Sequential side-chain changes in a nanobody directed at the antirestriction protein ArdA of Corynebacterium cystitidis

The target is the antirestriction protein ArdA from Corynebacterium cystitidis, and the sequence used may represent one domain of it. The binder is a nanobody of 116 residues. Both chains are numbered sequentially from their first residue, so the nanobody positions do not follow an antibody numbering scheme.

Target sequence: MTWELMAFDPAAVPCSTYEDVAEWKNRAMHDPSYRGEESERANNFYLDLSEKFPAFNPDEADEEELDAMIEASDEVLLYDDLFVDYVADADYVYGWFGYGLAEKVEAFAREKAKELGLAYFDVNECTITMPDGSVLKK

Starting nanobody sequence: QVQLQESGGGLVQPGGSLRLSCAASGDVLGIHQYGWYRQSPGKQRELVATINFHGSTVHVYSVKGRFTISRENAKNAWYLQMNSLKPEDTGVYYCHARRFFAAGSWGQGTQVTVSS

The structures and the direction of every binding change described here are computed, and none has been confirmed by measurement.

In the starting model, the nanobody sits across a target strand (D85 to D89), the neighboring strand residue W96, a loop containing D31, P32 and Y34, and a helix containing N43, Y46 and L47. From CDR1, the side chain of Q33 hydrogen-bonds to the backbone of the target's Y86 and A88. In CDR2, N52, H54 and S56 all hydrogen-bond to the target's D89, H54 also reaches the backbone of D31 and Y34, and V58 rests on the helix. In CDR3, R98 forms a salt bridge with the target's D85, F100 lies against M29, V87 and W96, and F101 also touches W96. Framework residues Y37, L47, V60 and Y61 complete the contact surface. This design is the first incumbent, and each variant below is compared with the incumbent of its moment.

The first variant combines Q33->M in CDR1 with H54->F in CDR2. Compared with the incumbent, it is predicted to reduce affinity for the target severely, and the incumbent stays. Q33 had held the backbone of the target's Y86 and A88, while H54 had bonded to D89 and to the backbone of D31 and Y34. The model finds no reliable placement for the variant, so its new contacts cannot be read. Both replacements are nonpolar, and a probable reason is that neither side chain can restore the lost hydrogen bonds; the two effects are not separable.

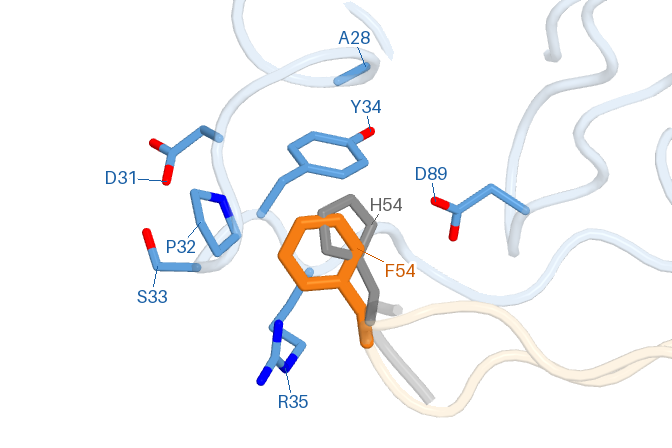
Close-up of H54->F laid onto the earlier design's pose, with the old side chain in gray, the new one in orange and target residues including D31, P32, Y34 and D89 in blue. These views use one predicted model apiece and draw its polar contacts as dashes; the discussion ignores those that don't recur across predictions.

The next variant carries N52->L and H59->Q, both in CDR2. The interaction it makes is predicted to lose a great deal of strength against the incumbent, which is retained. N52 had hydrogen-bonded to D89 and to the backbone of A88 on the target strand, whereas H59 had only grazed the target's L47. No dependable pose emerges. Leucine cannot hydrogen-bond through its side chain, which may account for part of the loss, although the change at H59 was made at the same time.

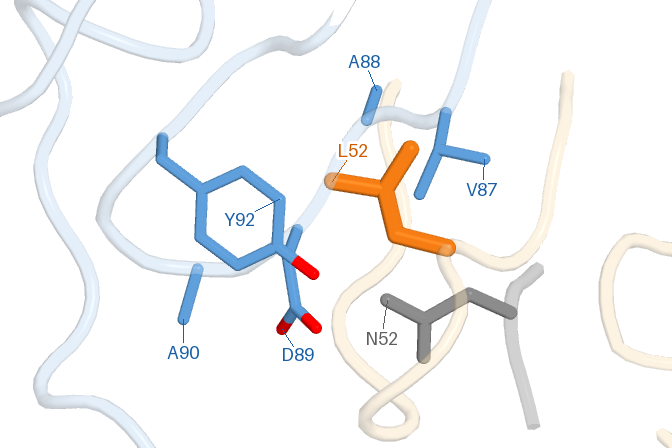
Close-up of N52->L laid onto the earlier design's pose, with the target's V87, A88, D89, A90 and Y92.

Given H54->K alone, the model would expect binding that is diminished, and the incumbent is kept. The lysine gains a salt bridge with the target's D89, hydrogen-bonds to the backbone of A28 and still touches P32. It gives up the histidine's bonds to the backbone of D31 and Y34, along with its contact against the Y34 ring. The added charge attraction apparently does not repay the loss of an aromatic side chain that served several neighbors at once.

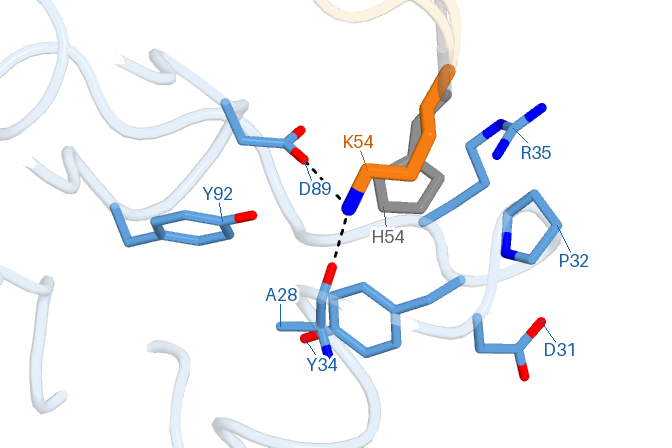
Close-up of H54->K, with the target's A28, D31, P32, Y34, R35, D89 and Y92.

Tried together, N52->D in CDR2 and S105->A in CDR3: binding to the target drops sharply, per model, and the incumbent is unchanged. N52 had bonded to D89 and to the backbone of A88, and S105 had made only marginal contact with the target's E60. The variant has no trustworthy pose. Aspartate would bring a negative charge toward the target's own acidic D89, so repulsion is a plausible contributor, with the caveat that S105 changed too.

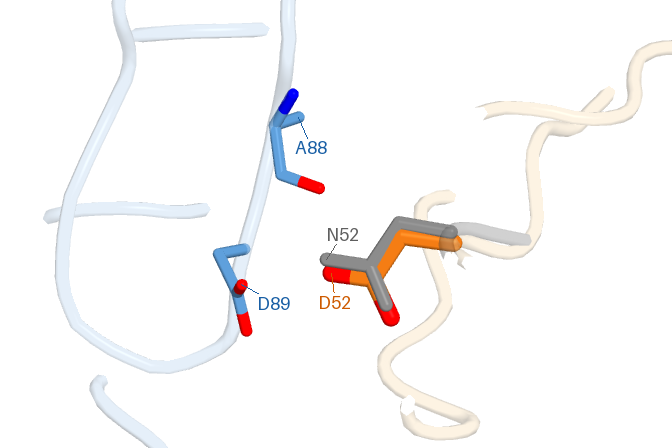
Close-up of N52->D laid onto the earlier design's pose, with the target's A88 and D89.

Once G104->V is introduced in CDR3, the binder becomes, by prediction, a tighter binder, and this variant is the new incumbent. The glycine had brushed N57 and E60 in a target loop; the valine makes no lasting contact of its own in this model. The differences lie elsewhere: Q44 now rests on the target's P54, R45 forms a salt bridge with E60, and Y61 hydrogen-bonds to N44, while S56 loses its bond to D89. The benefit may therefore be indirect, through these framework contacts, but the model does not show how the valine would bring them about.

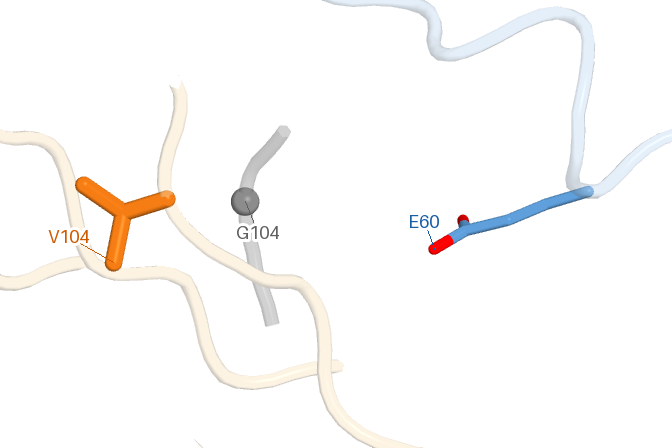
Close-up of G104->V, with the target's E60.

The following variant places F101->D in CDR3. Compared with the incumbent, it is predicted to reduce affinity for the target greatly, and it is not carried forward. In the incumbent, F101 lies against the target's M29 and H30 at the end of a helix. The aspartate variant yields no reliable pose. A charged side chain is a poor substitute for a ring resting on methionine, and the target is rich in acidic residues, so the negative charge is a likely liability.

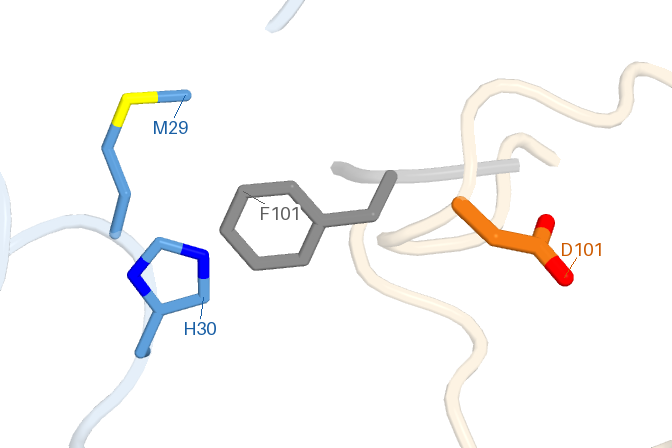
Close-up of F101->D, with the target's M29 and H30.

Another variant pairs Q33->N in CDR1 with F100->P in CDR3. The interaction it makes is predicted to lose much of its strength against the incumbent, which remains in place. Q33 had bonded to the backbone of Y86 and A88 and touched V87. F100 had filled a hydrophobic patch formed by the target's M29, V87, Y92, Y94 and W96. No convincing pose is produced. Proline is smaller and lacks the aromatic ring, which could leave that patch poorly covered, but this pair alone does not say which change does the damage.

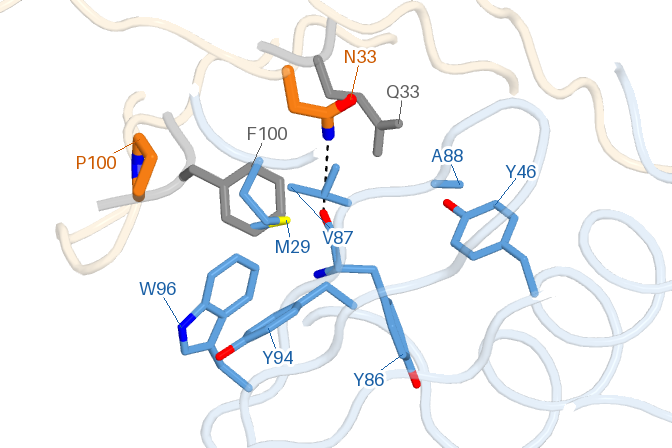
Close-up of F100->P and Q33->N, with the target's M29, Y46, Y86, V87, A88, Y94 and W96.

Given S105->R in CDR3, the model would expect binding that is strongly diminished, so the incumbent stands. The serine had no lasting contact, and the arginine gains a salt bridge with the target's E60. That same E60 loses its salt bridge with R45, however, and Q44 moves off P54. H54 also shifts, exchanging the backbone of Y34 for that of D31, touching P32 and hydrogen-bonding to R35 through its own backbone. One arginine seems to have replaced another at E60, which would explain the absence of a gain but not the size of the loss.

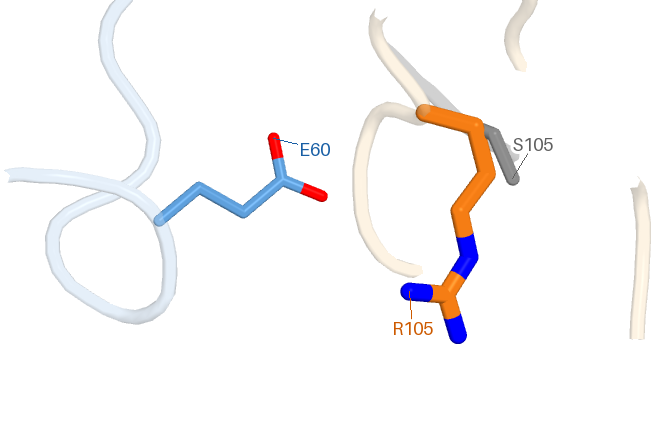
Close-up of S105->R, with the target's E60.

Tried F101->S in CDR3: binding to the target rises, per model, and the variant becomes the incumbent. The phenylalanine's contacts with M29 and H30 disappear, and the serine makes no steady contact in their place. Elsewhere, H54 bonds to the backbone of D31 instead of Y34 and touches P32, and S56 now rests on D89. The ring at position 101 was evidently not essential in the model. A small, uncharged side chain is accepted where the charged aspartate was not, though the contacts do not fully explain the improvement.

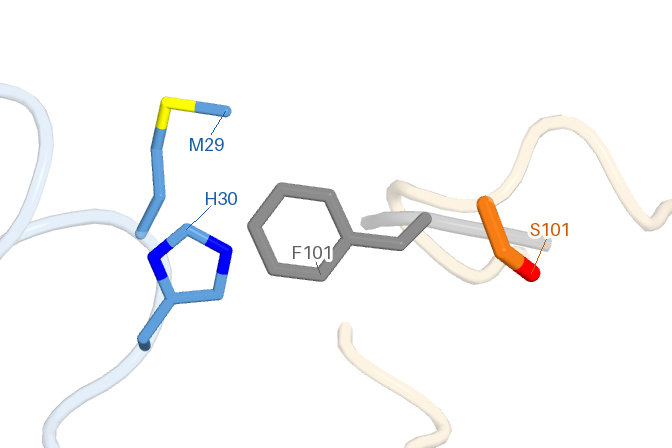
Close-up of F101->S, with the target's M29 and H30.

Once Q33->N in CDR1 and N52->S in CDR2 are introduced together, the binder becomes, by prediction, a tighter binder, and the pair is carried forward. N33 keeps its contact with V87 and its bond to the backbone of A88, giving up only the one to Y86. S52 bonds to the side chain of D89 and still touches it, but no longer reaches the backbone of A88. H54 regains the backbone of Y34 and leaves P32. Both replacements are shorter yet still polar, which probably lets them retain key bonds to the strand; how the gain divides between them is unknown.

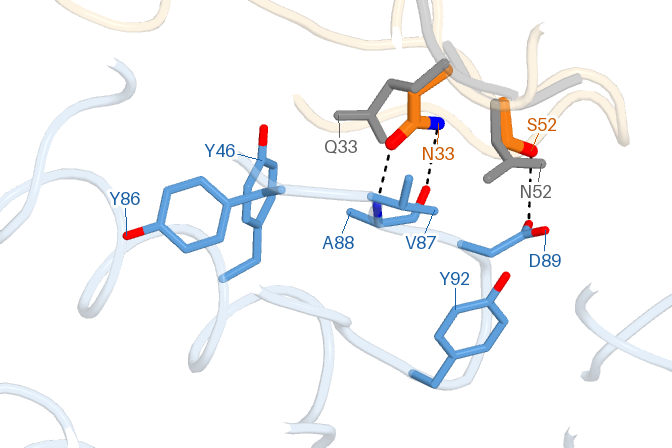
Close-up of Q33->N and N52->S, with the target's Y46, Y86, V87, A88, D89 and Y92.

The next variant carries H96->S at the start of CDR3. Compared with the incumbent, it is predicted to reduce affinity for the target, and the incumbent is retained. H96 hydrogen-bonds to the target's D85, and the serine makes no lasting contact with the target. Serine is much smaller than histidine, so it probably falls short of D85.

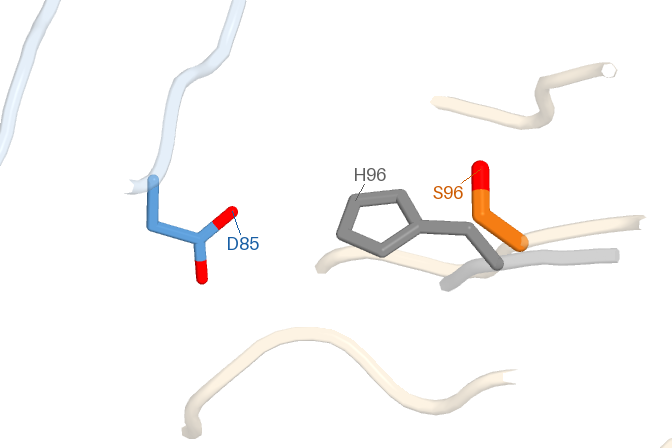
Close-up of H96->S, with the target's D85.

A further variant joins H54->M in CDR2 with F100->Y in CDR3. The interaction it makes is predicted to lose a large part of its strength against the incumbent, which is kept. H54 had bonded to D89 and the backbone of Y34, and F100 had occupied the patch of M29, V87, Y92, Y94 and W96. The variant settles into no reliable pose. Methionine cannot replace the histidine's hydrogen bonds, and tyrosine adds a polar hydroxyl to a largely hydrophobic contact; either could contribute.

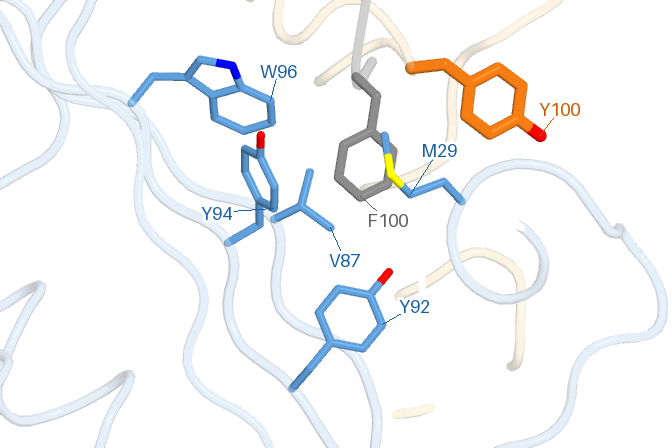
Close-up of F100->Y laid onto the earlier design's pose, with the target's M29, V87, Y92, Y94 and W96.

Given S52->E in CDR2, the model would expect binding that is severely diminished, and the change is dropped. S52 had been hydrogen-bonded to the target's D89 and in contact with it. No reliable pose is found for the glutamate. Two negative charges brought close together should repel, which is the simplest reading here.

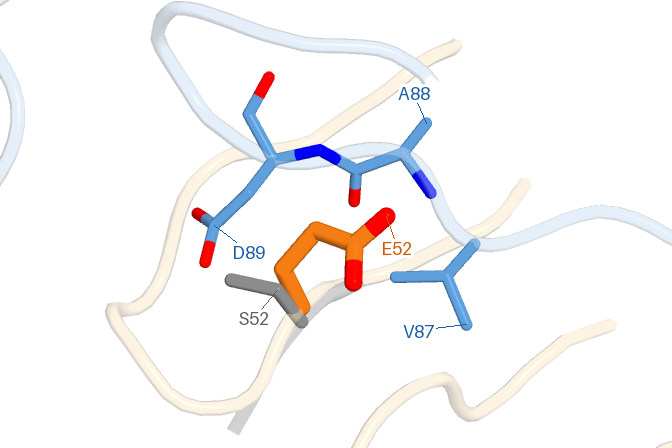
Close-up of S52->E laid onto the earlier design's pose, with the target's V87, A88 and D89.

Tried R98->N and R99->V, neighbors in CDR3: binding to the target holds roughly steady, per model, and the incumbent stays. N98 loses the salt bridge with D85 but hydrogen-bonds to it, and still touches V87 and W96. R99 had only skimmed W96, and V99 makes no steady contact. Around them, H54 trades the backbone of Y34 for contact with P32, H96 rests on D85, A102 reaches F83, and W106 leaves E60. The retained polar link to D85, together with these small exchanges, may balance the lost charge pairing.

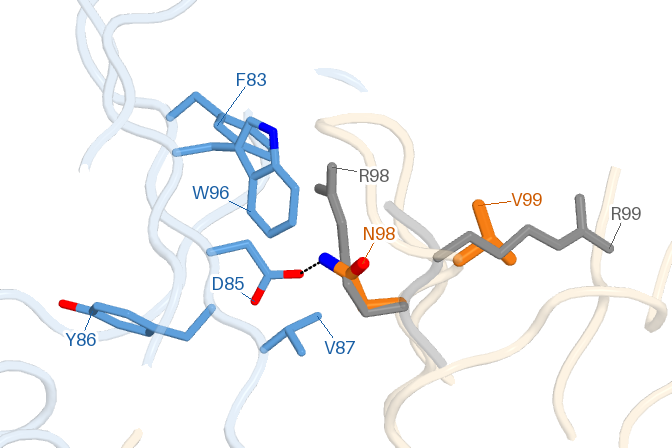
Close-up of R98->N and R99->V, with the target's F83, D85, Y86, V87 and W96.

Once S56->N is introduced in CDR2, the binder becomes neither a clearly tighter nor a clearly weaker binder, by prediction, and the incumbent is not replaced. S56 had hydrogen-bonded to E38 and to the backbone of A90. N56 loses both bonds but remains against D89 and A90. The preserved contact may be what matters most here, with those two bonds adding little in the model.

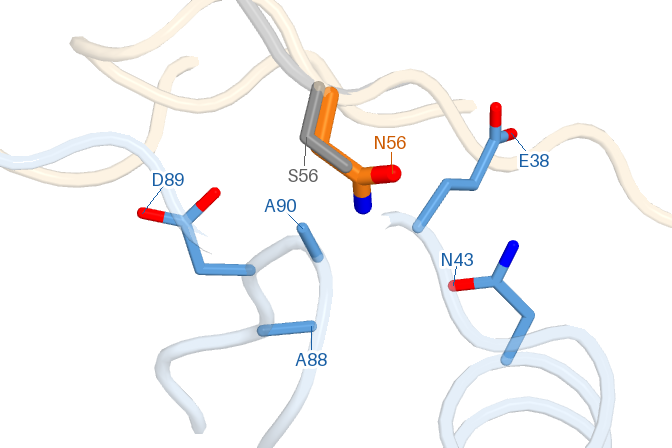
Close-up of S56->N, with the target's E38, N43, A88, D89 and A90.

Another variant combines V58->G in CDR2 with F100->M in CDR3. Compared with the incumbent, it is predicted to reduce affinity for the target heavily, and the incumbent is unchanged. V58 had rested on N43, Y46 and L47 of the target helix; G58 only skims N43, and nearby V60 loses L47. M100 keeps M29, V87, Y94 and W96 but not Y92. New contacts from H32 to M29 and from Q44 to M69 do not compensate. Glycine has no side chain to cover the helix, a likely part of the loss, although the aromatic ring at 100 was removed as well.

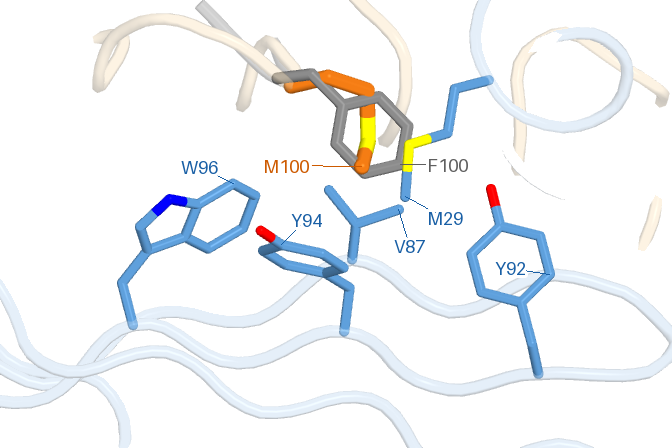
Close-up of F100->M, with the target's M29, V87, Y92, Y94 and W96.

The best design overall is therefore the incumbent established by Q33->N with N52->S, which also carries G104->V and F101->S. It is predicted to bind far better than the starting nanobody, with a confident modelled interface. In this model V104 does touch the target, at N57, F83 and D85.

Final nanobody sequence: QVQLQESGGGLVQPGGSLRLSCAASGDVLGIHNYGWYRQSPGKQRELVATISFHGSTVHVYSVKGRFTISRENAKNAWYLQMNSLKPEDTGVYYCHARRFSAAVSWGQGTQVTVSS

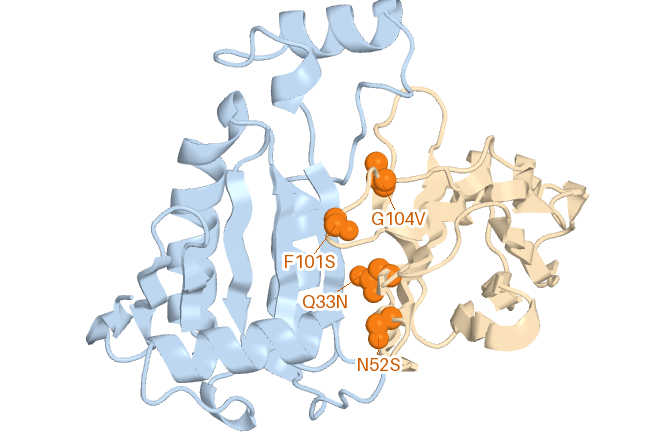
The whole final complex, with the target in pale blue, the binder in pale orange and the side chains that differ from the start as orange spheres.

Taken together, the predictions favor a binder that offers compact polar side chains to the target's D85-to-D89 strand. Position 52 suits a small, neutral residue that can hydrogen-bond to D89: asparagine and serine both serve, while every variant with an acidic or leucine side chain there fares far worse, with glutamate the only one tested alone. Position 33 favors a polar side chain that reaches the backbone of A88. Histidine at 54 is worth keeping, since lysine alone weakens predicted binding despite its salt bridge, and phenylalanine and methionine appear only in losing pairs. Histidine at 96 is likewise favored for its bond to D85. At 98, a polar partner for D85 seems sufficient, and position 56 tolerates either serine or asparagine.

The hydrophobic side of the interface asks for phenylalanine at 100, against M29, V87, Y92, Y94 and W96, and for valine at 58, against the helix. Support for both is provisional, because every change at these positions came with another. In CDR3, valine is favored at 104 and serine at 101. What the predictions advise against is acidic side chains at 52 and 101, and arginine at 105, where a new salt bridge with E60 comes at the expense of an existing one. A new contact is worth adding only if the contacts already in place survive it.